# Mutations in a nanobody modelled against a Dyella Sel1 repeat protein

A tyrosine stands out from the helical surface of the target, a Sel1 repeat family protein from Dyella, where all three complementarity-determining regions (CDRs) of the starting nanobody meet it. Every structure and every effect on binding described here is predicted by computation, not measured.

Target sequence: MKRPKSSVPPTLRATMARCFLEASCYLEELGAMEEAISLLRRAASMGSVEAQVNLGVAFSYGMGVDQDEGISRQWLKRAAQAGSSQGAHNLALSYLEHDDPRWAIYWFKRADALGDEDARAYLDALEGVRG

Starting nanobody: QVQLAESGGGLVQAGGSLRLSCAASGRSFSDGFMGWFRQAPGKERDFVAGISRNGDGTYYADSVKGRFTITRDNYKNTLYLQMDSLKPEDTAVYYCKGGSFFIPGDGNNYVWGQGTLVTVSS

Folding the sequences together gives this model.
């Protein structure tokens, strides 16, 4: 018995997610934002963490969607929880942009723990000298 | 892609002033938090100043508060750093950071400029 219509092998799904992500970035560079968002949603549905970060960025700035910081933070948090240092970094910037430095500090600490090399510089400035 | 180019660095005596500029080329980069960072020889890159998208929020490292002023002109896609009362410890390569765009694969959704050297002599 076979089920080829209802399943996609994990390696093919990852390849498709990467292709949709890359195409979305190309469309974004050309200014075709609605089309780029459509491909990002497909990539995210296939598990692309980078697509989740990009959706967060898109909602934060209204790129091909209506601006919505709440939706942005949901996507960025999902990406951070999946191990994305970029998700945590961008979430921290969202809090700085909206004058919530305590939450920004929290998420920069998470970004640092996830390997973000730039997070320490922000933390030092927001908390004073950190040593 | 957005490209950032810093200018305005140079040699200045302690107590002097410099104004750094960071011009963007490519797409508009008026979206997002932007900042100035600096890296002295043998040290990590340190945050100097940051500014919110619309200019309402500014943040400064304690070491530069009261001496440096960050501003942005979103019409010209340019970020500025006015540096007054310069000290030898301000000697560093100064970088701007900005941009908001989609990351492909393992890249970042922001860019760094190439840097401009500021040397403050005593």
């Amino acid at each position: 018995m076979k089920r080829p219509k209802s399943s996609v092998p994990p390696t093919l799904r990852a390849t498709m997610a990467r292709c949709f992500l890359e195409a979305s970035c190309y469309l974004e560079e050309l200014g075709a934002m609605e089309e780029a968002i459509s491909l990002l949603r497909r990539a995210a549905s296939m598990g692309s963490v980078e697509a989740q970060v990009n959706l967060g960025v898109a909602f934060s700035y209204g790129m091909g969607v209506d601006q919505d910081e709440g939706i942005s933070r949901q996507w960025l948090k999902r990406a951070a929880q999946a191990g994305s240092s970029q998700g945590a970094h961008n979430l921290a910037l969202s809090y700085l942009e909206h004058d919530d430095p305590r939450w920004a500090i929290y998420w920069f600490k998470r970004a640092d723990a996830l390997g973000d090399e730039d997070a320490r510089a922000y933390l030092d400035a927001l908390e004073g000298v950190r040593g | 892609q957005v490209q950032l180019a810093e200018s305005g660095g140079g040699l200045v005596q302690a107590g002097g002033s410099l104004r750094l500029s960071c011009a963007a080329s490519g797409r508009s980069f008026s979206d997002g938090f932007m900042g100035w960072f600096r890296q002295a020889p043998g040290k990590e890159r340190d945050f100097v100043a940051g500014i919110s998208r619309n200019g309402d929020g500014t943040y400064y490292a304690d070491s530069v508060k009261g001496r440096f002023t960050i501003t942005r002109d979103n019409y010209k896609n340019t970020l500025y750093l006015q540096m007054d009362s310069l000290k030898p410890e301000d000697t560093a390569v100064y970088y701007c950071k900005g941009g908001s765009f989609f990351i492909p694969g393992d890249g970042n959704n922001y860019v760094w400029g190439q840097g401009t050297l500021v040397t403050v002599s005593s």

Residues are numbered sequentially along each chain, not by an antibody scheme. The tyrosine is target Y61. Beside it, binder F102 lies among target E28, M33, L40, N54, A58 and M63, while binder framework residues F37 and F47 rest on target A121 and Y122. All mutations are in the binder, and each round is compared with the parent, the best design up to that point.

## Round 1: S52T + P104K

S52 in CDR2 grazes target E97, and P104 in CDR3 rests on target C25. The pair is predicted to strengthen binding and is carried forward. T52 packs against E97, K104 keeps the C25 contact, and binder R53 gains a hydrogen bond to target S60. Threonine's extra methyl may improve the fit, although either mutation could be responsible.

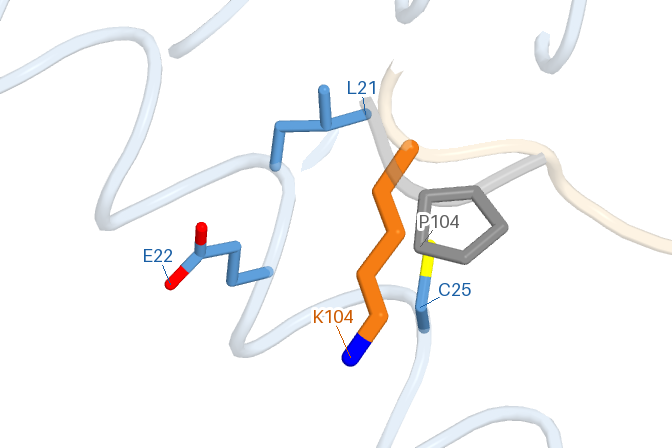
P104K near target L21, E22 and C25, with the old side chain gray, the new one orange and target residues blue. Each close-up shows one of several predicted models, with close polar atoms joined by dashes; the text follows the consensus of the predictions, so the two can differ.

## Round 2: T52I + S100G

T52 lies against target E97, and S100 in CDR3 against target Y61. Predicted affinity decreases sharply. I52 still meets E97, but G100 only skims Y61 and its neighbors. Placing a purely hydrocarbon side chain beside a carboxylate may be costly, as may the lost packing.

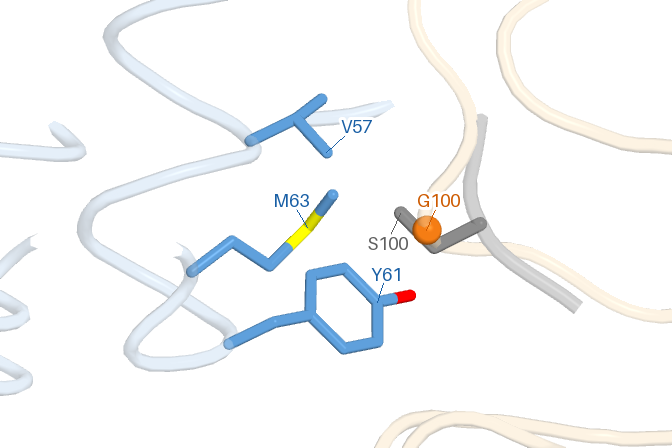
S100G near target V57, Y61 and M63.

## Round 3: F33I + I103L

F33 in CDR1 covers target L93 and L96. I103 in CDR3 packs on target E50, V53 and Q86, and its backbone hydrogen-bonds to N54. Predicted affinity is essentially unchanged, and the parent stays. Both replacements keep these contacts, suggesting that either position accepts another sizeable hydrophobic residue.

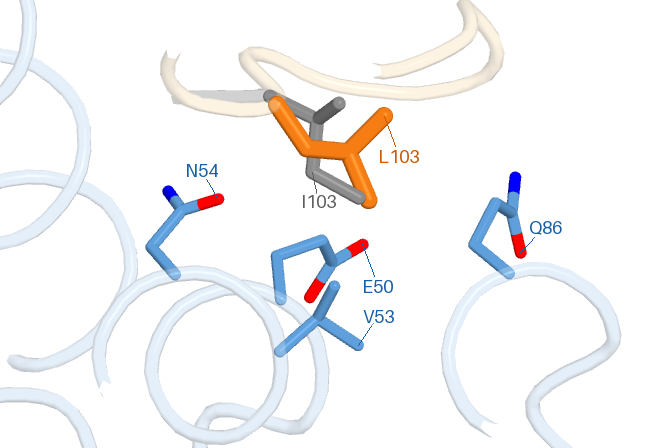
I103L among target E50, V53, N54 and Q86.

## Round 4: F33R + G105Y

F33 sits on the two target leucines, while G105 in CDR3 hardly reaches target E50. The combination is computed to be strongly unfavorable. R33 bonds to target Y61 and E97 but leaves L96, and Y105 engages target R18. Binder R53 loses its hydrogen bonds to target S60 and E97, so the new polar contacts seem to displace established ones.

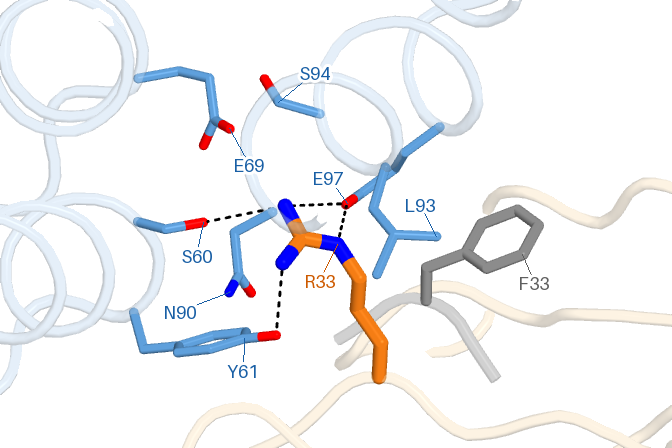
F33R near target Y61, L93 and E97.

## Round 5: T52G + F101Y

T52 packs on target E97, and F101 in CDR3 brushes target E28 and N54. These mutations are predicted to weaken binding. G52 retains little contact with E97, and Y101 remains peripheral. The lost threonine packing is a plausible cause, despite a new hydrogen bond from binder Y59 to target D99.

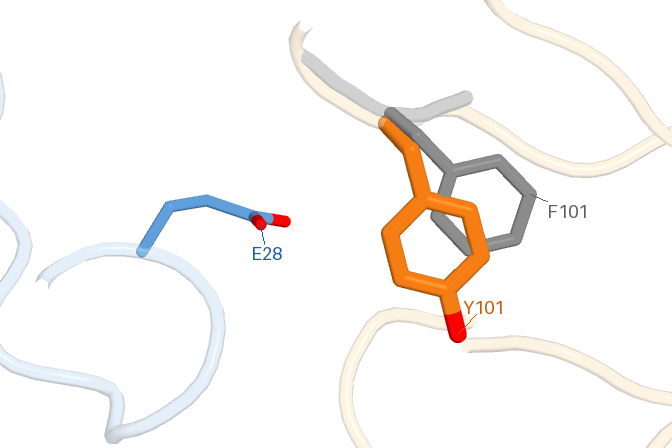
F101Y near target E28.

## Round 6: I103P + K104G

I103 provides side-chain packing and the backbone bond to target N54, and K104 touches target C25. Predicted affinity decreases. P103 touches N54 without that bond, G104 has no lasting contact, and binder F102 withdraws from target A58 and M63. The altered backbone probably seats this part of CDR3 less well.

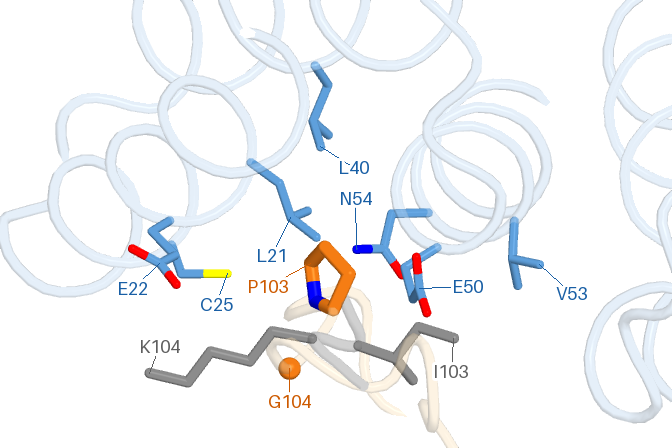
I103P + K104G near target C25, E50, V53 and N54.

## Round 7: F33K + Y110H

F33 contacts target L93 and L96, while Y110 in CDR3 packs on target H89 and hydrogen-bonds to D118. The pair is predicted to weaken binding severely. The complex cannot be modelled reliably, so no contacts can be assigned. Lysine is chemically a poor match for the leucines, but its effect is not isolated.

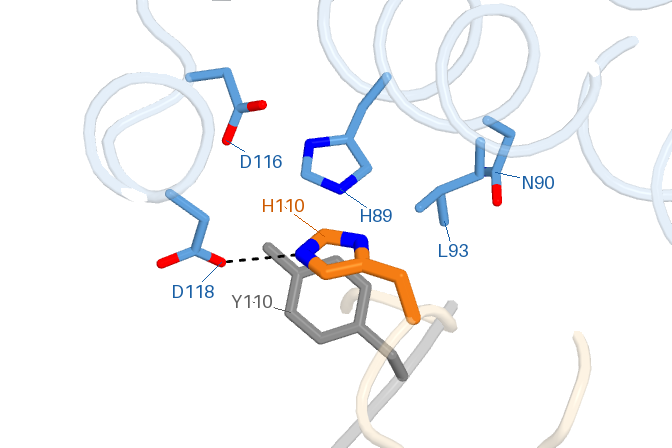
Y110H near target H89, L93 and D118.

## Round 8: G32Y + R53V

G32 in CDR1 lightly touches target Y61. R53 in CDR2 packs on Y61, hydrogen-bonds to target S60 and E97, and forms a salt bridge with E97. Predicted affinity decreases greatly, and the binder's placement becomes uncertain. Valine cannot make polar side-chain bonds, and tyrosine may crowd the space beside Y61.

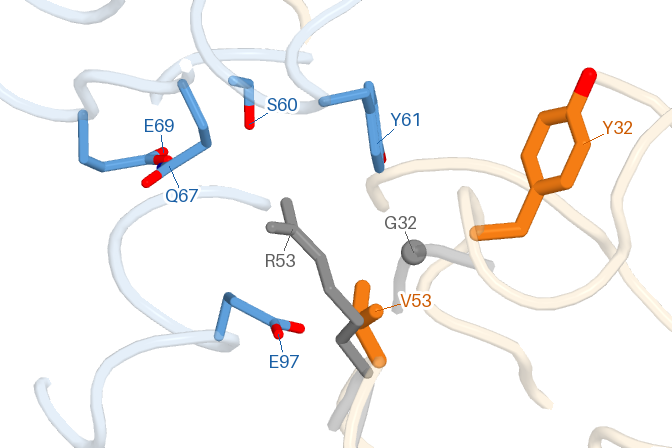
G32Y + R53V laid onto the parent's pose near target S60, Y61 and E97.

## Round 9: S30M + Y110K

S30 in CDR1 grazes target Y61, and Y110 spans target H89 and D118. The result is computed to be highly unfavorable. M30 finds no stable partner, and K110 forms a salt bridge with D118 but leaves H89. Binder K97 loses its hydrogen bonds to target H89 and Y122, and binder N109 its bond to target N90. The ring at 110 may support this network in a way lysine cannot.

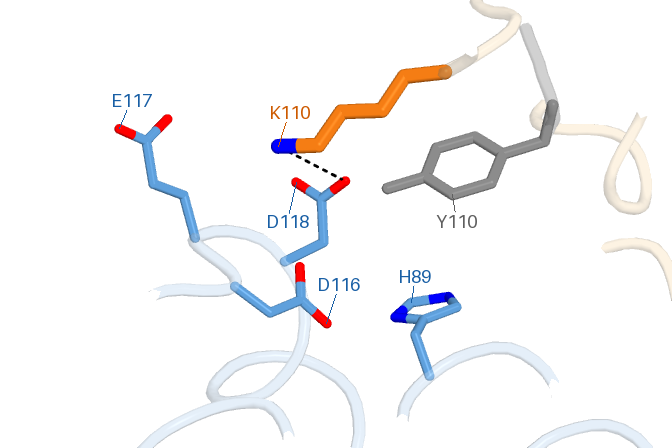
Y110K near target H89 and D118.

## Round 10: D31G + F101L

D31 in CDR1 makes only marginal contact with target Y61, as F101 does with target E28 and N54. Predicted affinity increases, and this design becomes the parent. G31 and L101 also touch little, but binder F33 gains packing and a backbone hydrogen bond with target E97. The smaller residues may let the loops settle, and removing a negative charge may suit this acidic surface.

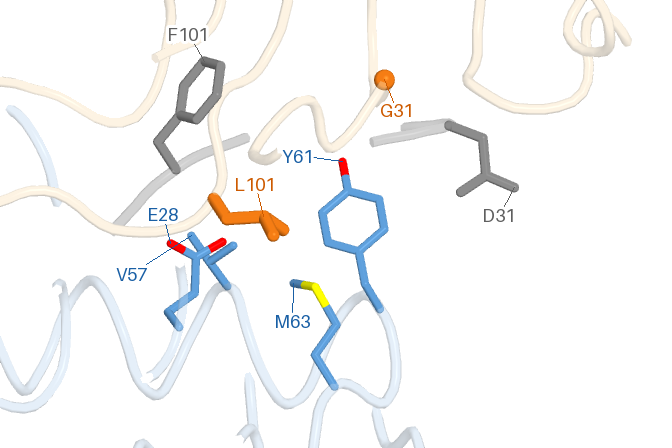
D31G + F101L near target E28, V57, Y61 and M63.

## Round 11: Y59I + N109Y

Y59 in CDR2 packs on target L96 and hydrogen-bonds to its backbone, while N109 in CDR3 bonds to target N90. The mutations are predicted to weaken binding markedly. I59 contacts target L96, A125 and L126, and Y109 lies on Q86 and N90, but neither keeps its hydrogen bond. Added packing apparently fails to replace those interactions.

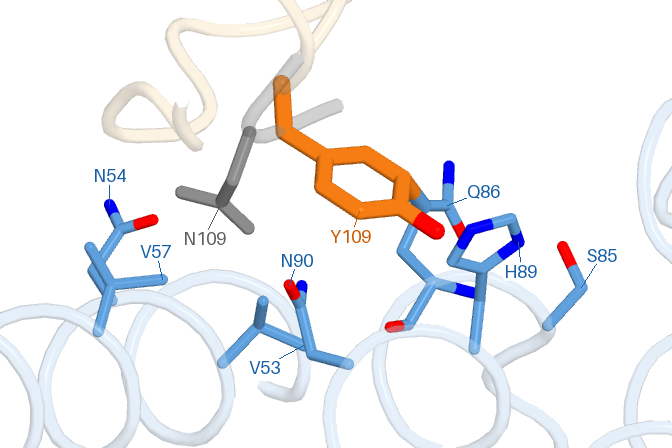
N109Y near target Q86, H89 and N90.

## Round 12: G31K + Y110H

G31 skims target Y61, and Y110 engages target H89 and D118. The pair is computed to be roughly neutral and is not adopted. K31 makes no persistent contact. H110 keeps H89 but loses D118, while binder S100 gains hydrogen bonds to target Y61 and N90. Histidine's tolerance here points to F33K as the likelier problem in round 7.

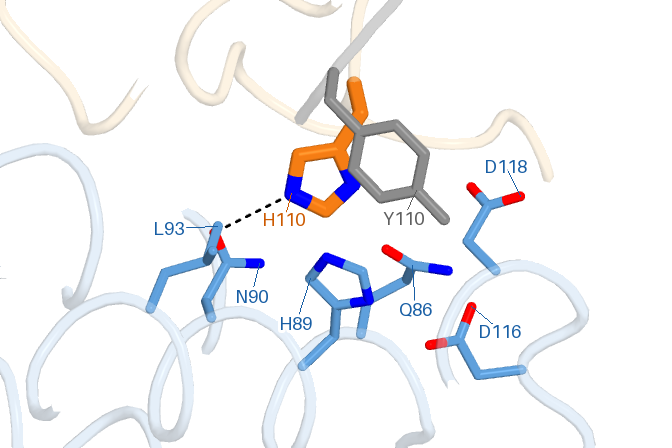
Y110H near target H89, N90, L93 and D118.

## Round 13: S30N + R53T

S30 only brushes target Y61, whereas R53 reaches target S60, Y61 and E97. The combination is computed to be favorable and yields the new parent. N30 packs on Y61, and T53 bonds to E97 through both side chain and backbone. A short polar residue may hold E97 with less loss of flexibility than arginine, though N30 could account for the gain.

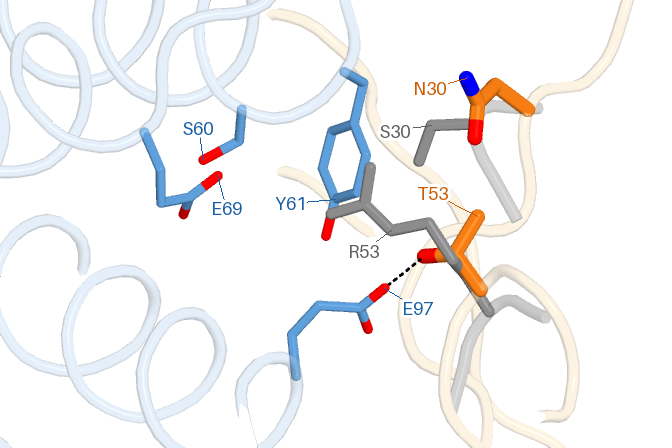
S30N + R53T near target S60, Y61 and E97.

## Round 14: T52G + T53R

Both CDR2 threonines contact target E97, T52 by packing and T53 by hydrogen bonds. Predicted affinity decreases. R53 recovers its contacts and adds a salt bridge to target E69, but G52 scarcely touches E97, and binder R27 loses its salt bridge to target E28. As in round 5, removing the side chain at 52 may contribute.

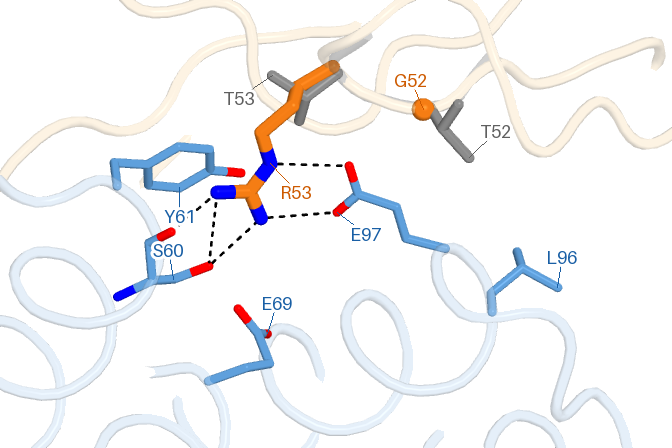
T52G + T53R near target S60, Y61, E69 and E97.

## Round 15: S100G + Y110F

S100 rests on target Y61, and Y110 contacts target H89 and D118. Predicted affinity barely moves, so the parent is retained. G100 makes only glancing contacts, and F110 trades the D118 bond for packing on target L93 while keeping H89. The ring thus seems more important than its hydroxyl. Tolerance of G100 also makes T52I the stronger suspect in round 2.

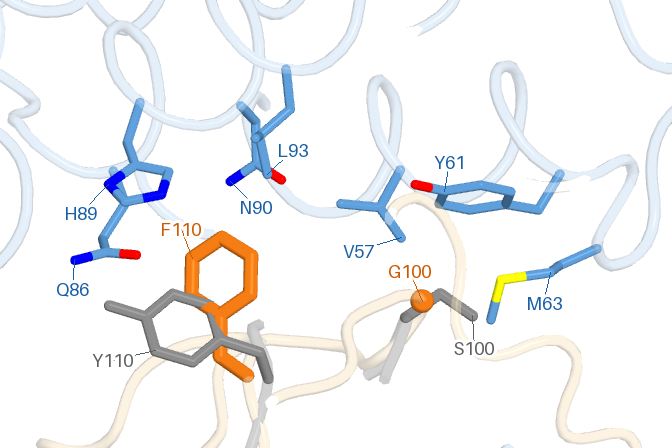
S100G + Y110F near target Y61, H89 and L93.

## Round 16: T52S + K97R

T52 packs on target E97, and binder K97, at the base of CDR3, hydrogen-bonds to target H89 and Y122. This pair is computed to be unfavorable. Both replacements preserve those interactions, although binder S100 leaves target Y61 and binder K104 leaves target L21. The contacts offer no clear explanation.

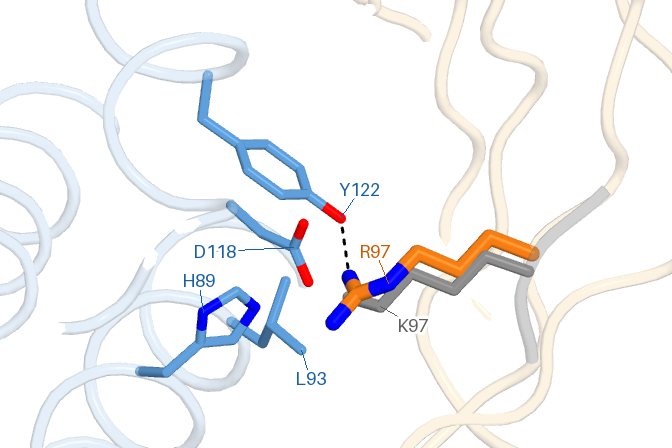
K97R near target H89, D118 and Y122.

## Round 17: G32Y + K97V

G32 just reaches target Y61, and K97 bridges target H89 and Y122. A large decrease in affinity is predicted. Y32 packs on target Y61 and L93 and hydrogen-bonds to E69 and S94, but V97 has no stable contact, and binder N109 loses target N54 and V57. The missing lysine bonds may be costly, as may the bulk of Y32, which round 8 shares.

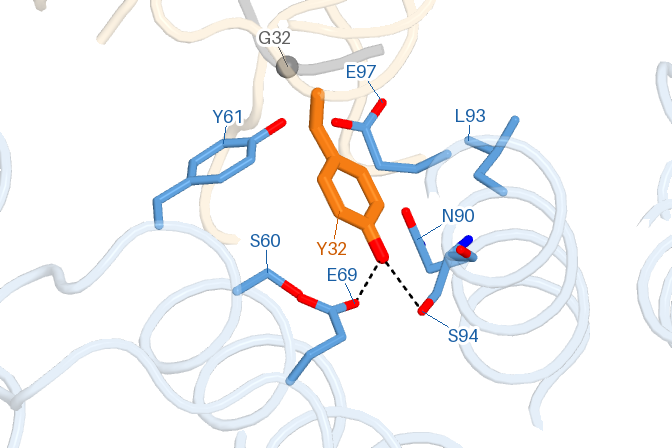
G32Y near target Y61, E69, L93, S94 and E97.

## Round 18: F33S + Y110S

F33 covers target L93 and L96, and Y110 lies on target H89 while bonding to D118. The two serines are predicted to weaken binding greatly. No dependable pose emerges, probably because both hydrophobic and ring packing are removed at once.

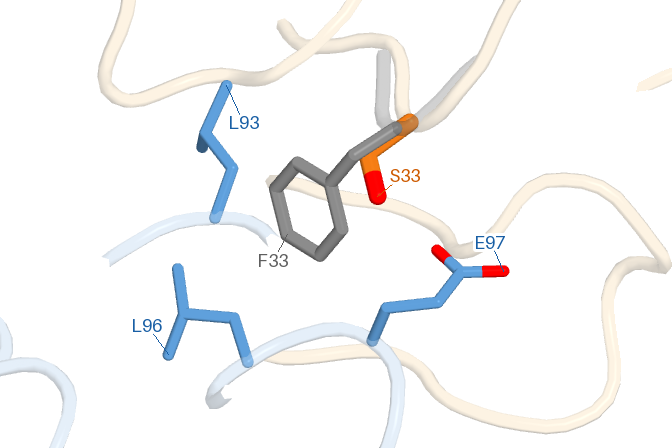
F33S laid onto the parent's pose near target L93, L96 and E97.

## Final design

The best design comes from round 13 and carries S30N + D31G + S52T + R53T + F101L + P104K. Its interface is modelled with confidence, and its predicted affinity is far above that of the starting nanobody.

Final nanobody: QVQLAESGGGLVQAGGSLRLSCAASGRSFNGGFMGWFRQAPGKERDFVAGITTNGDGTYYADSVKGRFTITRDNYKNTLYLQMDSLKPEDTAVYYCKGGSLFIKGDGNNYVWGQGTLVTVSS

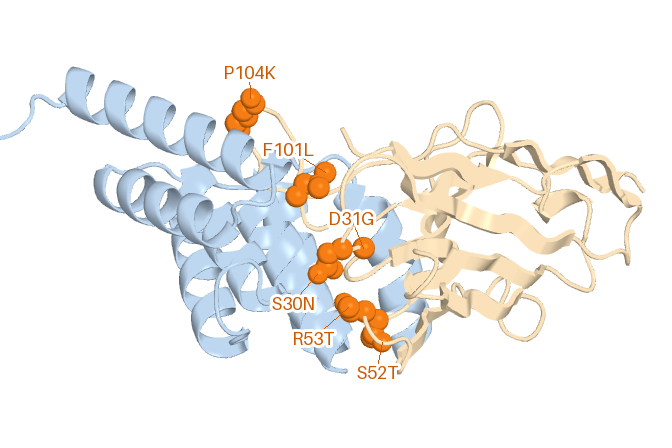
The final complex, with the target pale blue, the binder pale orange and side chains that differ from the start as orange spheres.

## What the predictions favor

The predictions favor a sizeable hydrophobic residue, phenylalanine or isoleucine, at binder position 33 over target L93 and L96. They favor a ring at 110 against target H89, where tyrosine, phenylalanine and histidine can all serve, and threonines at 52 and 53 beside target E97. Binder K97, Y59 and N109 supply hydrogen bonds that appear worth keeping, and isoleucine or leucine at 103 provides packing while preserving the backbone bond to target N54. Around target Y61, the best design has asparagine at 30 and glycines at 31 and 32. Binder F102, F37 and F47 also carry the modelled interface, but no round varies them.

Designs fare worse in prediction with charged or small polar residues at 33, lysine or serine at 110, tyrosine at 32, proline at 103, or any tested replacement for T52. Because mutations come in pairs, these assignments remain inferences. New salt bridges or extra packing are not expected to strengthen binding when they cost the existing network of contacts.